Engineering a nanobody against the glucose-specific EIIA protein

The target was the glucose-specific EIIA component of the phosphoenolpyruvate-dependent sugar phosphotransferase system from Lactobacillaceae.

Target sequence: MFNFLKKKTNKVSFVAPATGQAMPITDVSDEMFSQKIMGDGYAVKPTSDDLYAPVSGSITSVFPTKHAISFKTPEGLEVLFHMGVDTVELKGAPFNLSVSEGQSVAAGDSLGTMDRSKISAAGKSDELIVVFTNTDLISSVSVVAKASIKHGDSLGEVTLVS

Starting nanobody, numbered sequentially along the chain: EVKLVESGGGLVQPGGSLRLSCAASGGVFSIDVMGWYRQTPGKQRDLVADILNVRSINYGDSVKGRFTISRDNTKNTVYLQMNSLKPEDTAVYYCARSNPGEFRRNRGNMAYWGQGTQVTVSS

A model of the two together, with the target as the first chain:
């Protein structure tokens, strides 16, 4: 019997959580995100209301106001998917999520919808923001340079510390 | 429901140190702002320190350089290390936490409060 441990990559792939335009996190219209106070990450300016999981893992929380979902990947990476800017103030009104805390998802699985018309009518931006929150685990974040993307498109990788 | 339980208060001499702990239970302990406030009789609660994460920490002017706030998310606990204590630090110290997902200090009040722990600095 072989007792080989194949070396596992310490990389976590991530995908576009919506169809639209990819953005570096530094271009997000909120300084808490763009200055990486919340962590390194990436963003999408969506052209559709449909939302998809940015990573494979388990959902560790669906926030009471539905504007954010937290994930944990099998490698232990903690991921916050924050939908819009200041959308916590809308008290869940734009969001119709089809997932629950404890649920396992694959990257690109449907999460539900975000009503961009309601967000715009409230004077708020609808940027989709993905941040990697447990910085001590992270060596680097590599984001593929793309302008136009479809949901589920590979956008890059997080390299974890070994 | 969210509960906050402070510990570590007591009597200490001027120049001494204390470490306060606040154990949080219930709810999501994630991107909430947690903090310490203090109150003397007849006055409003004053900010001592608050923390979102290591990159986003505020201190009240009178405690800068003497007090250090930290949090351990694996234990759902926030700490206040108080060094070089002065008689004017005598107060009831309260742990506080924002609503889930409210990380802006200027837009929201703290939503949850502990019952407080007495710190007395006297010779």
């Amino acid at each position: 019997m072989f007792n080989f441990l194949k070396k596992k990559t310490n990389k976590v792939s991530f995908v576009a959580p919506a169809t639209g335009q990819a953005m570096p996190i530094t271009d997000v219209s909120d300084e808490m995100f763009s200055q990486k106070i919340m962590g390194d990450g990436y963003a999408v300016k969506p052209t559709s209301d449909d939302l998809y999981a940015p990573v494979s893992g388990s959902i560790t929380s669906v926030f009471p106001t539905k504007h954010a979902i937290s994930f944990k990947t099998p490698e232990g990476l903690e991921v916050l998917f924050h939908m819009g800017v200041d959308t916590v103030e809308l008290k869940g009104a734009p969001f119709n999520l089809s997932v629950s805390e404890g649920q396992s998802v694959a990257a690109g699985d449907s999460l539900g919808t975000m009503d961009r018309s309601k967000i715009s009518a409230a004077g708020k931006s609808d940027e989709l923001i993905v941040v990697f929150t447990n910085t001590d685990l992270i060596s680097s974040v590599s984001v593929v340079a793309k302008a136009s993307i479809k949901h589920g498109d590979s956008l890059g990788e997080v390299t974890l510390v070994s | 429901e969210v509960k906050l339980v402070e510990s570590g208060g007591g009597l200490v001499q001027p120049g001494g140190s204390l470490r306060l702990s606040c154990a949080a239970s219930g709810g999501v302990f994630s991107i909430d702002v947690m903090g310490w406030y203090r109150q003397t009789p007849g006055k409003q609660r004053d900010l001592v320190a608050d923390i979102l994460n290591v990159r986003s920490i505020n201190y009240g002017d009178s405690v800068k350089g003497r007090f250090t706030i930290s949090r351990d998310n694996t234990k759902n606990t926030v700490y206040l290390q108080m060094n070089s204590l002065k008689p004017e630090d005598t107060a009831v110290y309260y742990c506080a936490r924002s609503n889930p997902g409210e990380f802006r200090r200027n837009r929201g009040n703290m939503a949850y409060w502990g019952q407080g722990t007495q710190v007395t600095v006297s010779s």

All structures and outcomes were computed rather than measured, with each effect judged by comparing predicted interfaces.

The first variant, V28->S + V54->P + R107->H, was predicted to bind better than the starting nanobody. In CDR1, serine 28 only grazed target S61, as valine had, while positions 54 in CDR2 and 107 in CDR3 made no lasting contact before or after. The contacts did not explain the gain, and no single mutation could be credited. All three were carried forward as the baseline.

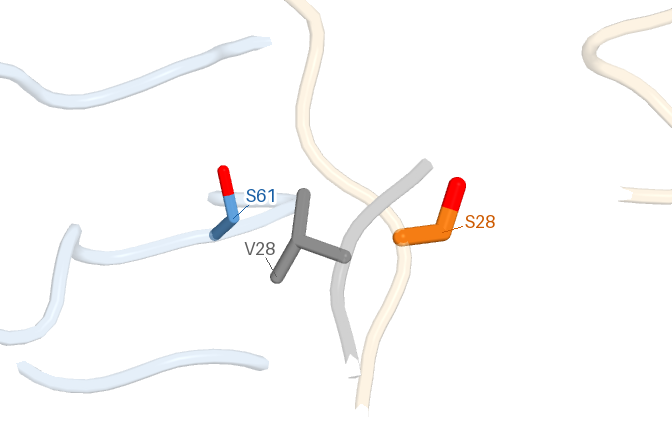
V28->S beside target S61, with the old side chain in gray, the new one in orange and the target in blue. The close-ups each come from a single predicted structure, whose polar contacts are dashed; the discussion ignores those that don't recur across predictions.

S28->I + S56->Q + P100->F was far less likely to bind than the baseline, by the model. Binder P100 in CDR3 had rested against target F63 and P64, whereas S28 and S56 had only brushed the surface. The variant could not be placed reliably on the target, so there were no new contacts to interpret.

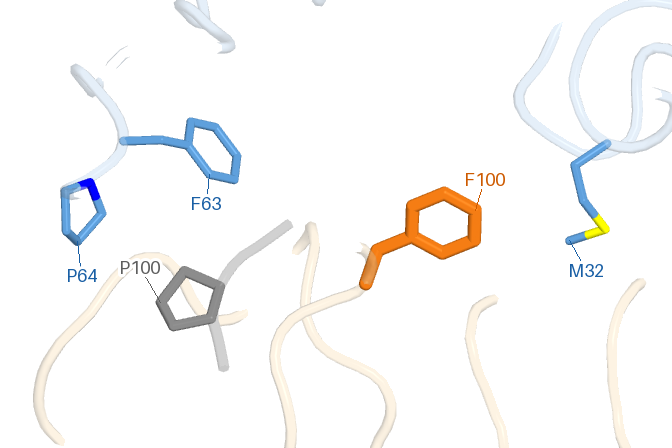
P100->F with target M32, F63 and P64, the variant laid onto the baseline pose.

S28->L alone was expected to hurt greatly. The leucine lost the serine's faint contact with target S61 and found no steady partner. Elsewhere, binder S30 gained a hydrogen bond to target E78, and binder I31 and F103 gained packing against target T133 and M38, respectively. These additions did not account for the loss, although a larger hydrophobic side chain with nothing to cover it may have suited this loop poorly.

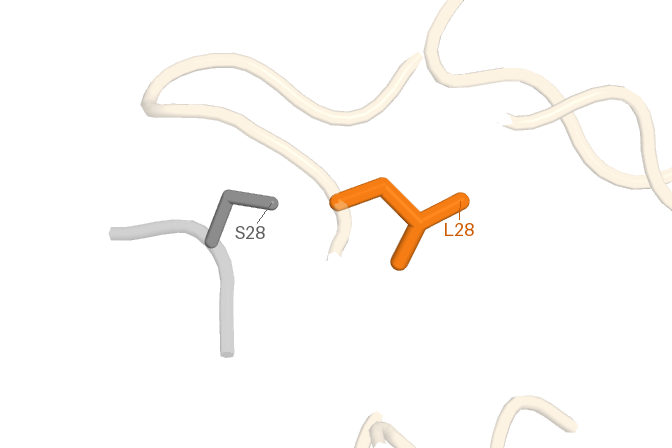
S28->L, with no target residue close enough to be drawn.

With L52->F + R55->Y + P100->L, the nanobody was predicted to bind far worse. In the baseline's CDR2, L52 had packed against target M38, and R55 had lain against target I37 while hydrogen bonding to the backbone of target K36. No dependable pose emerged for the variant. Two aromatic rings may have fitted this target loop badly, but their effect could not be separated from that of removing the proline next to target F63 and P64.

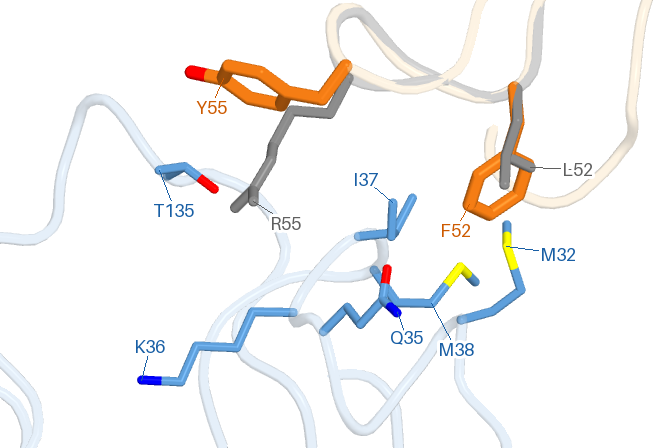
R55->Y and L52->F laid onto the baseline pose, near target residues including K36, I37 and M38.

P54->V + P100->F + E102->L made binding much less likely, by the model. Binder position 54 stayed out of contact. F100 kept target P64 and made a backbone hydrogen bond to target H67, but no longer packed against F63. L102 lay against target V88, as the glutamate had. Binder S28 gained a hydrogen bond to target S61 and binder F103 reached target M38 and H82, while binder R55 came away from target I37. The new contacts apparently did not make up for what was lost.

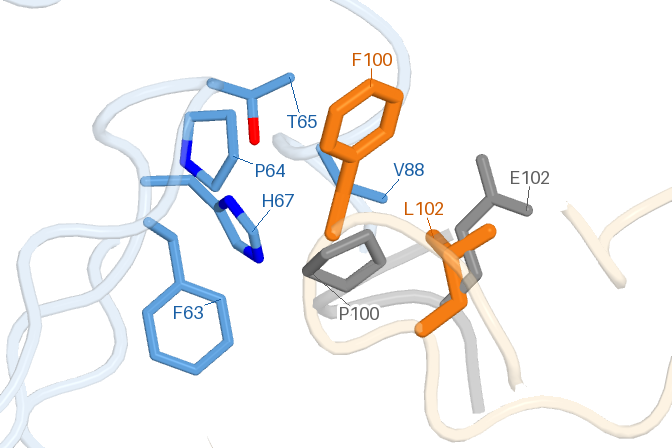
P100->F and E102->L with target F63, P64, T65, H67 and V88.

The combination S28->I + P100->F + G108->S was expected to hurt badly. The nanobody shifted on the target, with F100 touching target F63 but not P64, and binder F103 picking up target M38. Neither I28 nor S108 held a stable contact. Proline restricts the backbone, so replacing it may have loosened CDR3, though the other mutations could also have contributed.

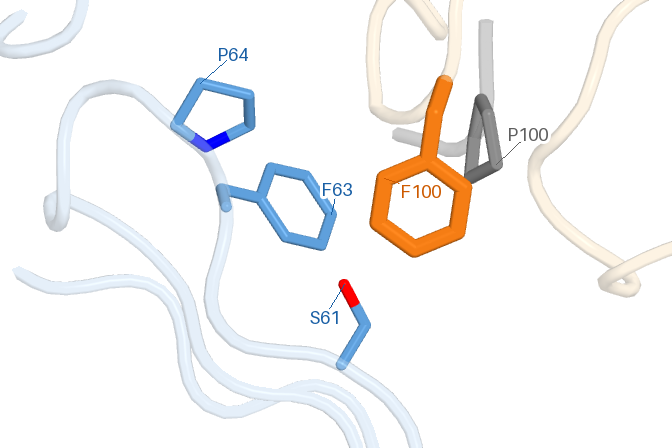
P100->F with target S61, F63 and P64, the baseline nanobody laid onto the new pose.

The single mutation E102->M gave a variant predicted to bind far worse. Methionine packed against target V88 just as glutamate had, but the surroundings changed. Binder F103 traded target M32 for M38 and H82, and binder I31 lost target M38. A hydrophobic neighbour was thus no guarantee that a hydrophobic replacement would suit. The glutamate's charge or its influence on loop shape may have mattered.

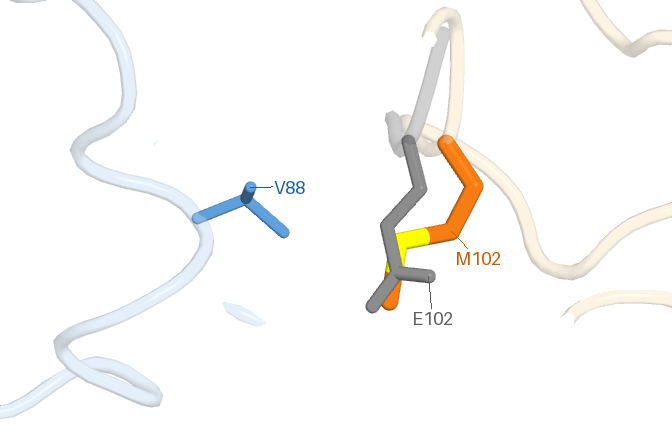
E102->M next to target V88.

S30->V, in CDR1, was expected to help. The serine had formed a hydrogen bond with target S70, whereas the valine packed against target L80 and T133. Binder F103 also gained contact with target M38. A short, branched, nonpolar side chain plausibly matched the leucine and the threonine's methyl group, and burying them may have been worth more than a hydrogen bond that water could also supply. This variant became the baseline.

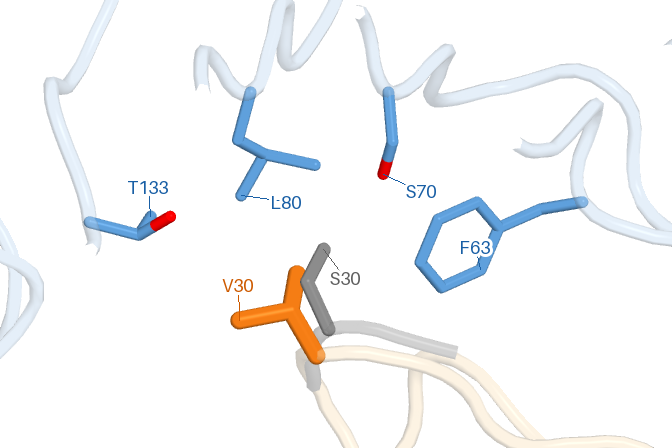
S30->V among target F63, S70, L80 and T133.

Against that baseline, V30->Q + P100->T + R105->V was much less likely to bind, by the model. It replaced both the valine that covered target L80 and T133 and the proline that met target F63 and P64 with polar residues. Binder R105 had made no regular contact. The variant's placement was uncertain, so the loss of nonpolar packing was only a possible explanation.

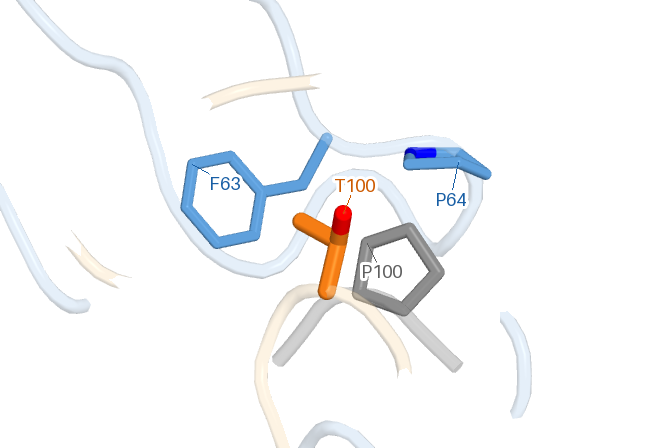
P100->T with target F63 and P64.

V30->S + P100->F + G101->L was predicted to bind far worse. The nanobody adopted a different pose, in which F100 sat on target M32, I37 and M38, away from the proline's former partners. L101 contacted target M32, M38, F63 and H82, where glycine had only skimmed F63, H67 and V88. Binder S30 hydrogen bonded to target E78 and T133. Although the large side chains found hydrophobic partners, they seemed to do so at the cost of a better arrangement.

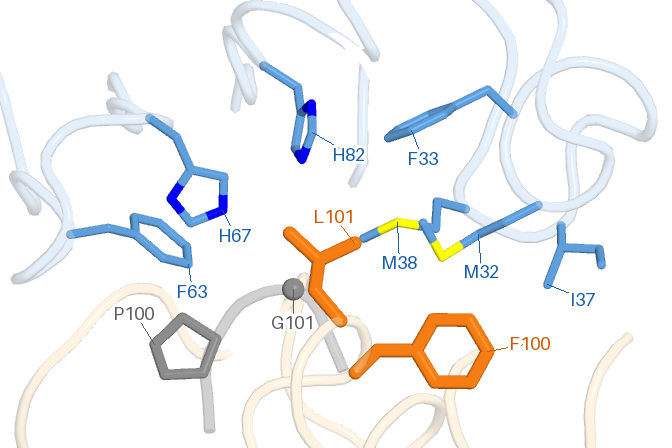
G101->L and P100->F near target residues including M32, M38, F63 and H82, the baseline nanobody laid onto the new pose.

In CDR2, S56->G was expected to hurt severely. The serine had lightly touched target M32 and I37, and the glycine had no persistent contact. So small a loss hardly explained the size of the effect. One possibility was that glycine's flexibility unsettled the loop.

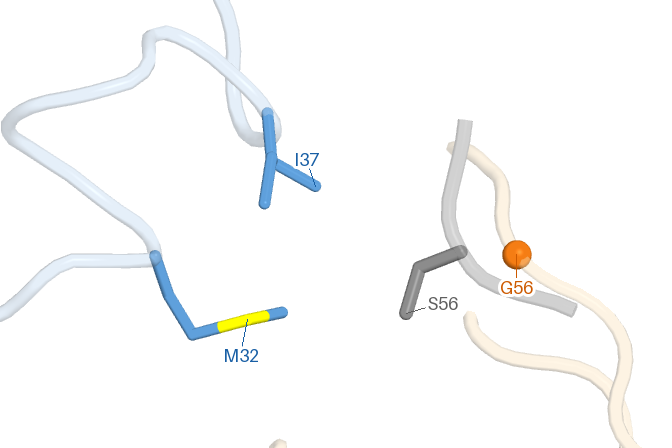
S56->G beside target M32 and I37.

By the model, V30->L + I31->L + F103->I left the nanobody far less likely to bind. L31 preserved the isoleucine's packing against target F63 and L80, but L30 lost the valine's hold on target L80 and T133. I103 scarcely reached target M32, F33 and M38, against which the phenylalanine ring had nestled. Binder F29 also lost target S61, F63 and P64. All three mutations kept hydrophobic character, which suggested that size and shape mattered too.

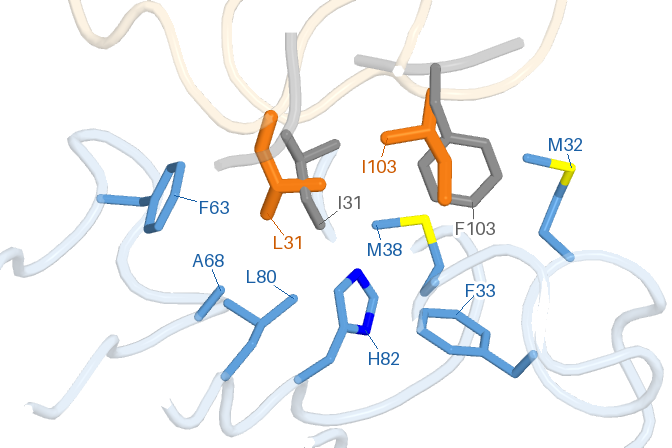
I31->L and F103->I with target residues including M32, F33, M38, F63 and L80.

The variant V30->S + G101->F + H107->R was predicted to bind much worse. It took up another pose, with F101 against target M32 and F33, the baseline partners of binder F103. Binder S30 made a hydrogen bond to target E78 in place of the valine's packing, and position 107 remained unengaged. Both variants that enlarged G101 changed the pose, hinting at limited room there, although both also lacked V30.

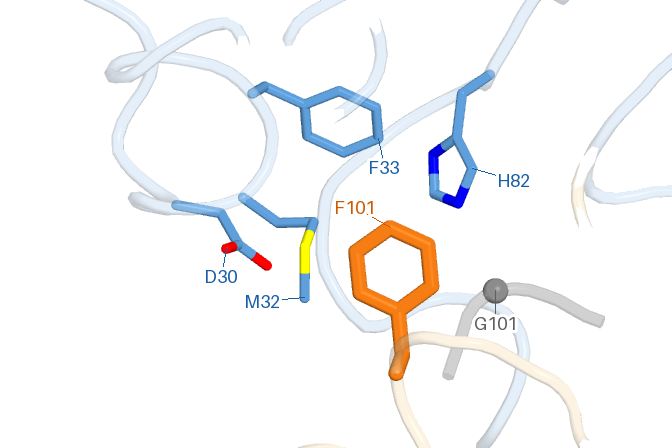
G101->F with target D30, M32, F33 and H82, the baseline nanobody laid onto the new pose.

On its own, F103->D was expected to hurt greatly. The phenylalanine had packed against target M32, F33 and M38, and with aspartate the model found no convincing pose. A short, charged side chain was probably a poor substitute among methionines and an aromatic ring, and it may also have been repelled by nearby target D30 and D86.

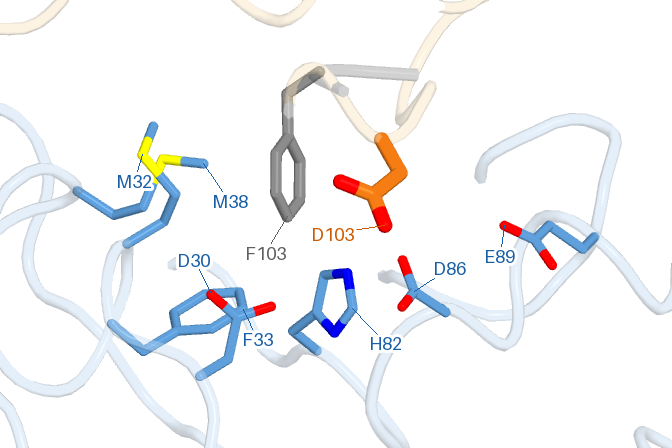
F103->D laid onto the baseline pose, near target residues including D30, M32, F33, M38 and D86.

P100->F, tested alone, made binding far less likely, by the model. The phenylalanine kept the proline's contacts with target F63 and P64, but binder F29 lost its packing against target S61, F63 and P64. The larger ring may have competed with F29 for this surface, or the loop may have needed proline's rigidity. The latter would also fit the variants carrying leucine or threonine here.

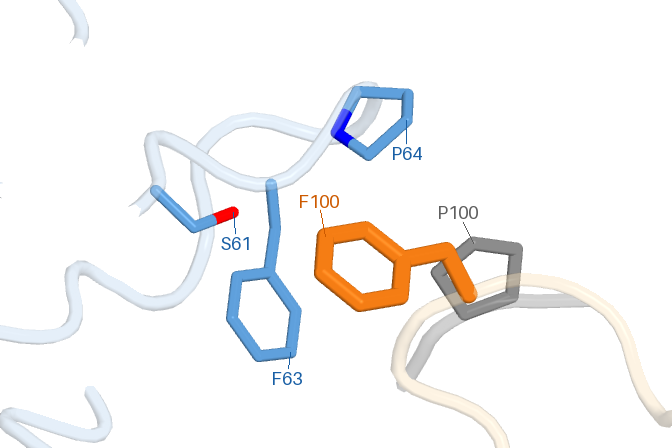
P100->F beside target S61, F63 and P64.

I31->T + R55->W + E102->A was predicted to bind far worse. Binder I31 had packed against target F63 and L80, R55 had leaned on target I37, and E102 had just reached target V88. The variant had no trustworthy pose. Threonine may have weakened a hydrophobic contact, but the three effects could not be told apart.

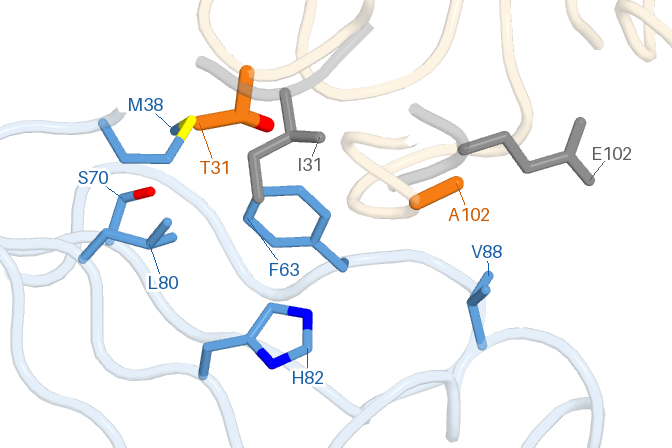
I31->T and E102->A with target M38, F63, S70, L80, H82 and V88.

The best design overall carried V28->S + S30->V + V54->P + R107->H. It was predicted to bind far better than the starting nanobody, and its interface was modelled with confidence.

Final sequence: EVKLVESGGGLVQPGGSLRLSCAASGGSFVIDVMGWYRQTPGKQRDLVADILNPRSINYGDSVKGRFTISRDNTKNTVYLQMNSLKPEDTAVYYCARSNPGEFRRNHGNMAYWGQGTQVTVSS

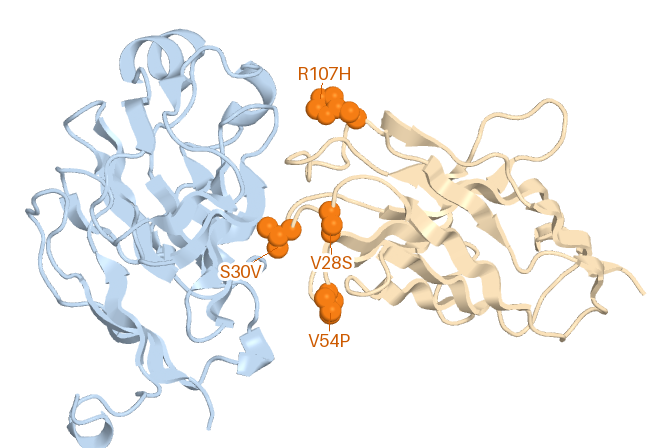
The whole final complex, with the target in pale blue, the nanobody in pale orange and the side chains that differ from the start as orange spheres.

The predictions favored a binder that fitted closely over two largely hydrophobic patches. On the first, binder F29 and P100 covered target F63 and P64, I31 met target F63 and L80, and a compact valine at binder position 30 reached target L80 and T133. On the second, the aromatic ring of binder F103 lay against target M32, F33 and M38, with binder L52 on target M38 and R55 on target I37. Polar contacts completed the interface: binder N53 hydrogen bonded to the backbone of target I37, and the positive charge of binder R104 paired with target D30 and D86. Binder F29, N53 and R104 were never mutated, so their roles rested on the modelled contacts alone.

The predictions also favored keeping the binder's serines at 28 and 56, its glutamate at 102 and, less certainly, its glycine at 101, even though these barely met the target. They argued against replacing P100, putting a negative charge at 103, or adding hydrophobic bulk simply to make more contacts.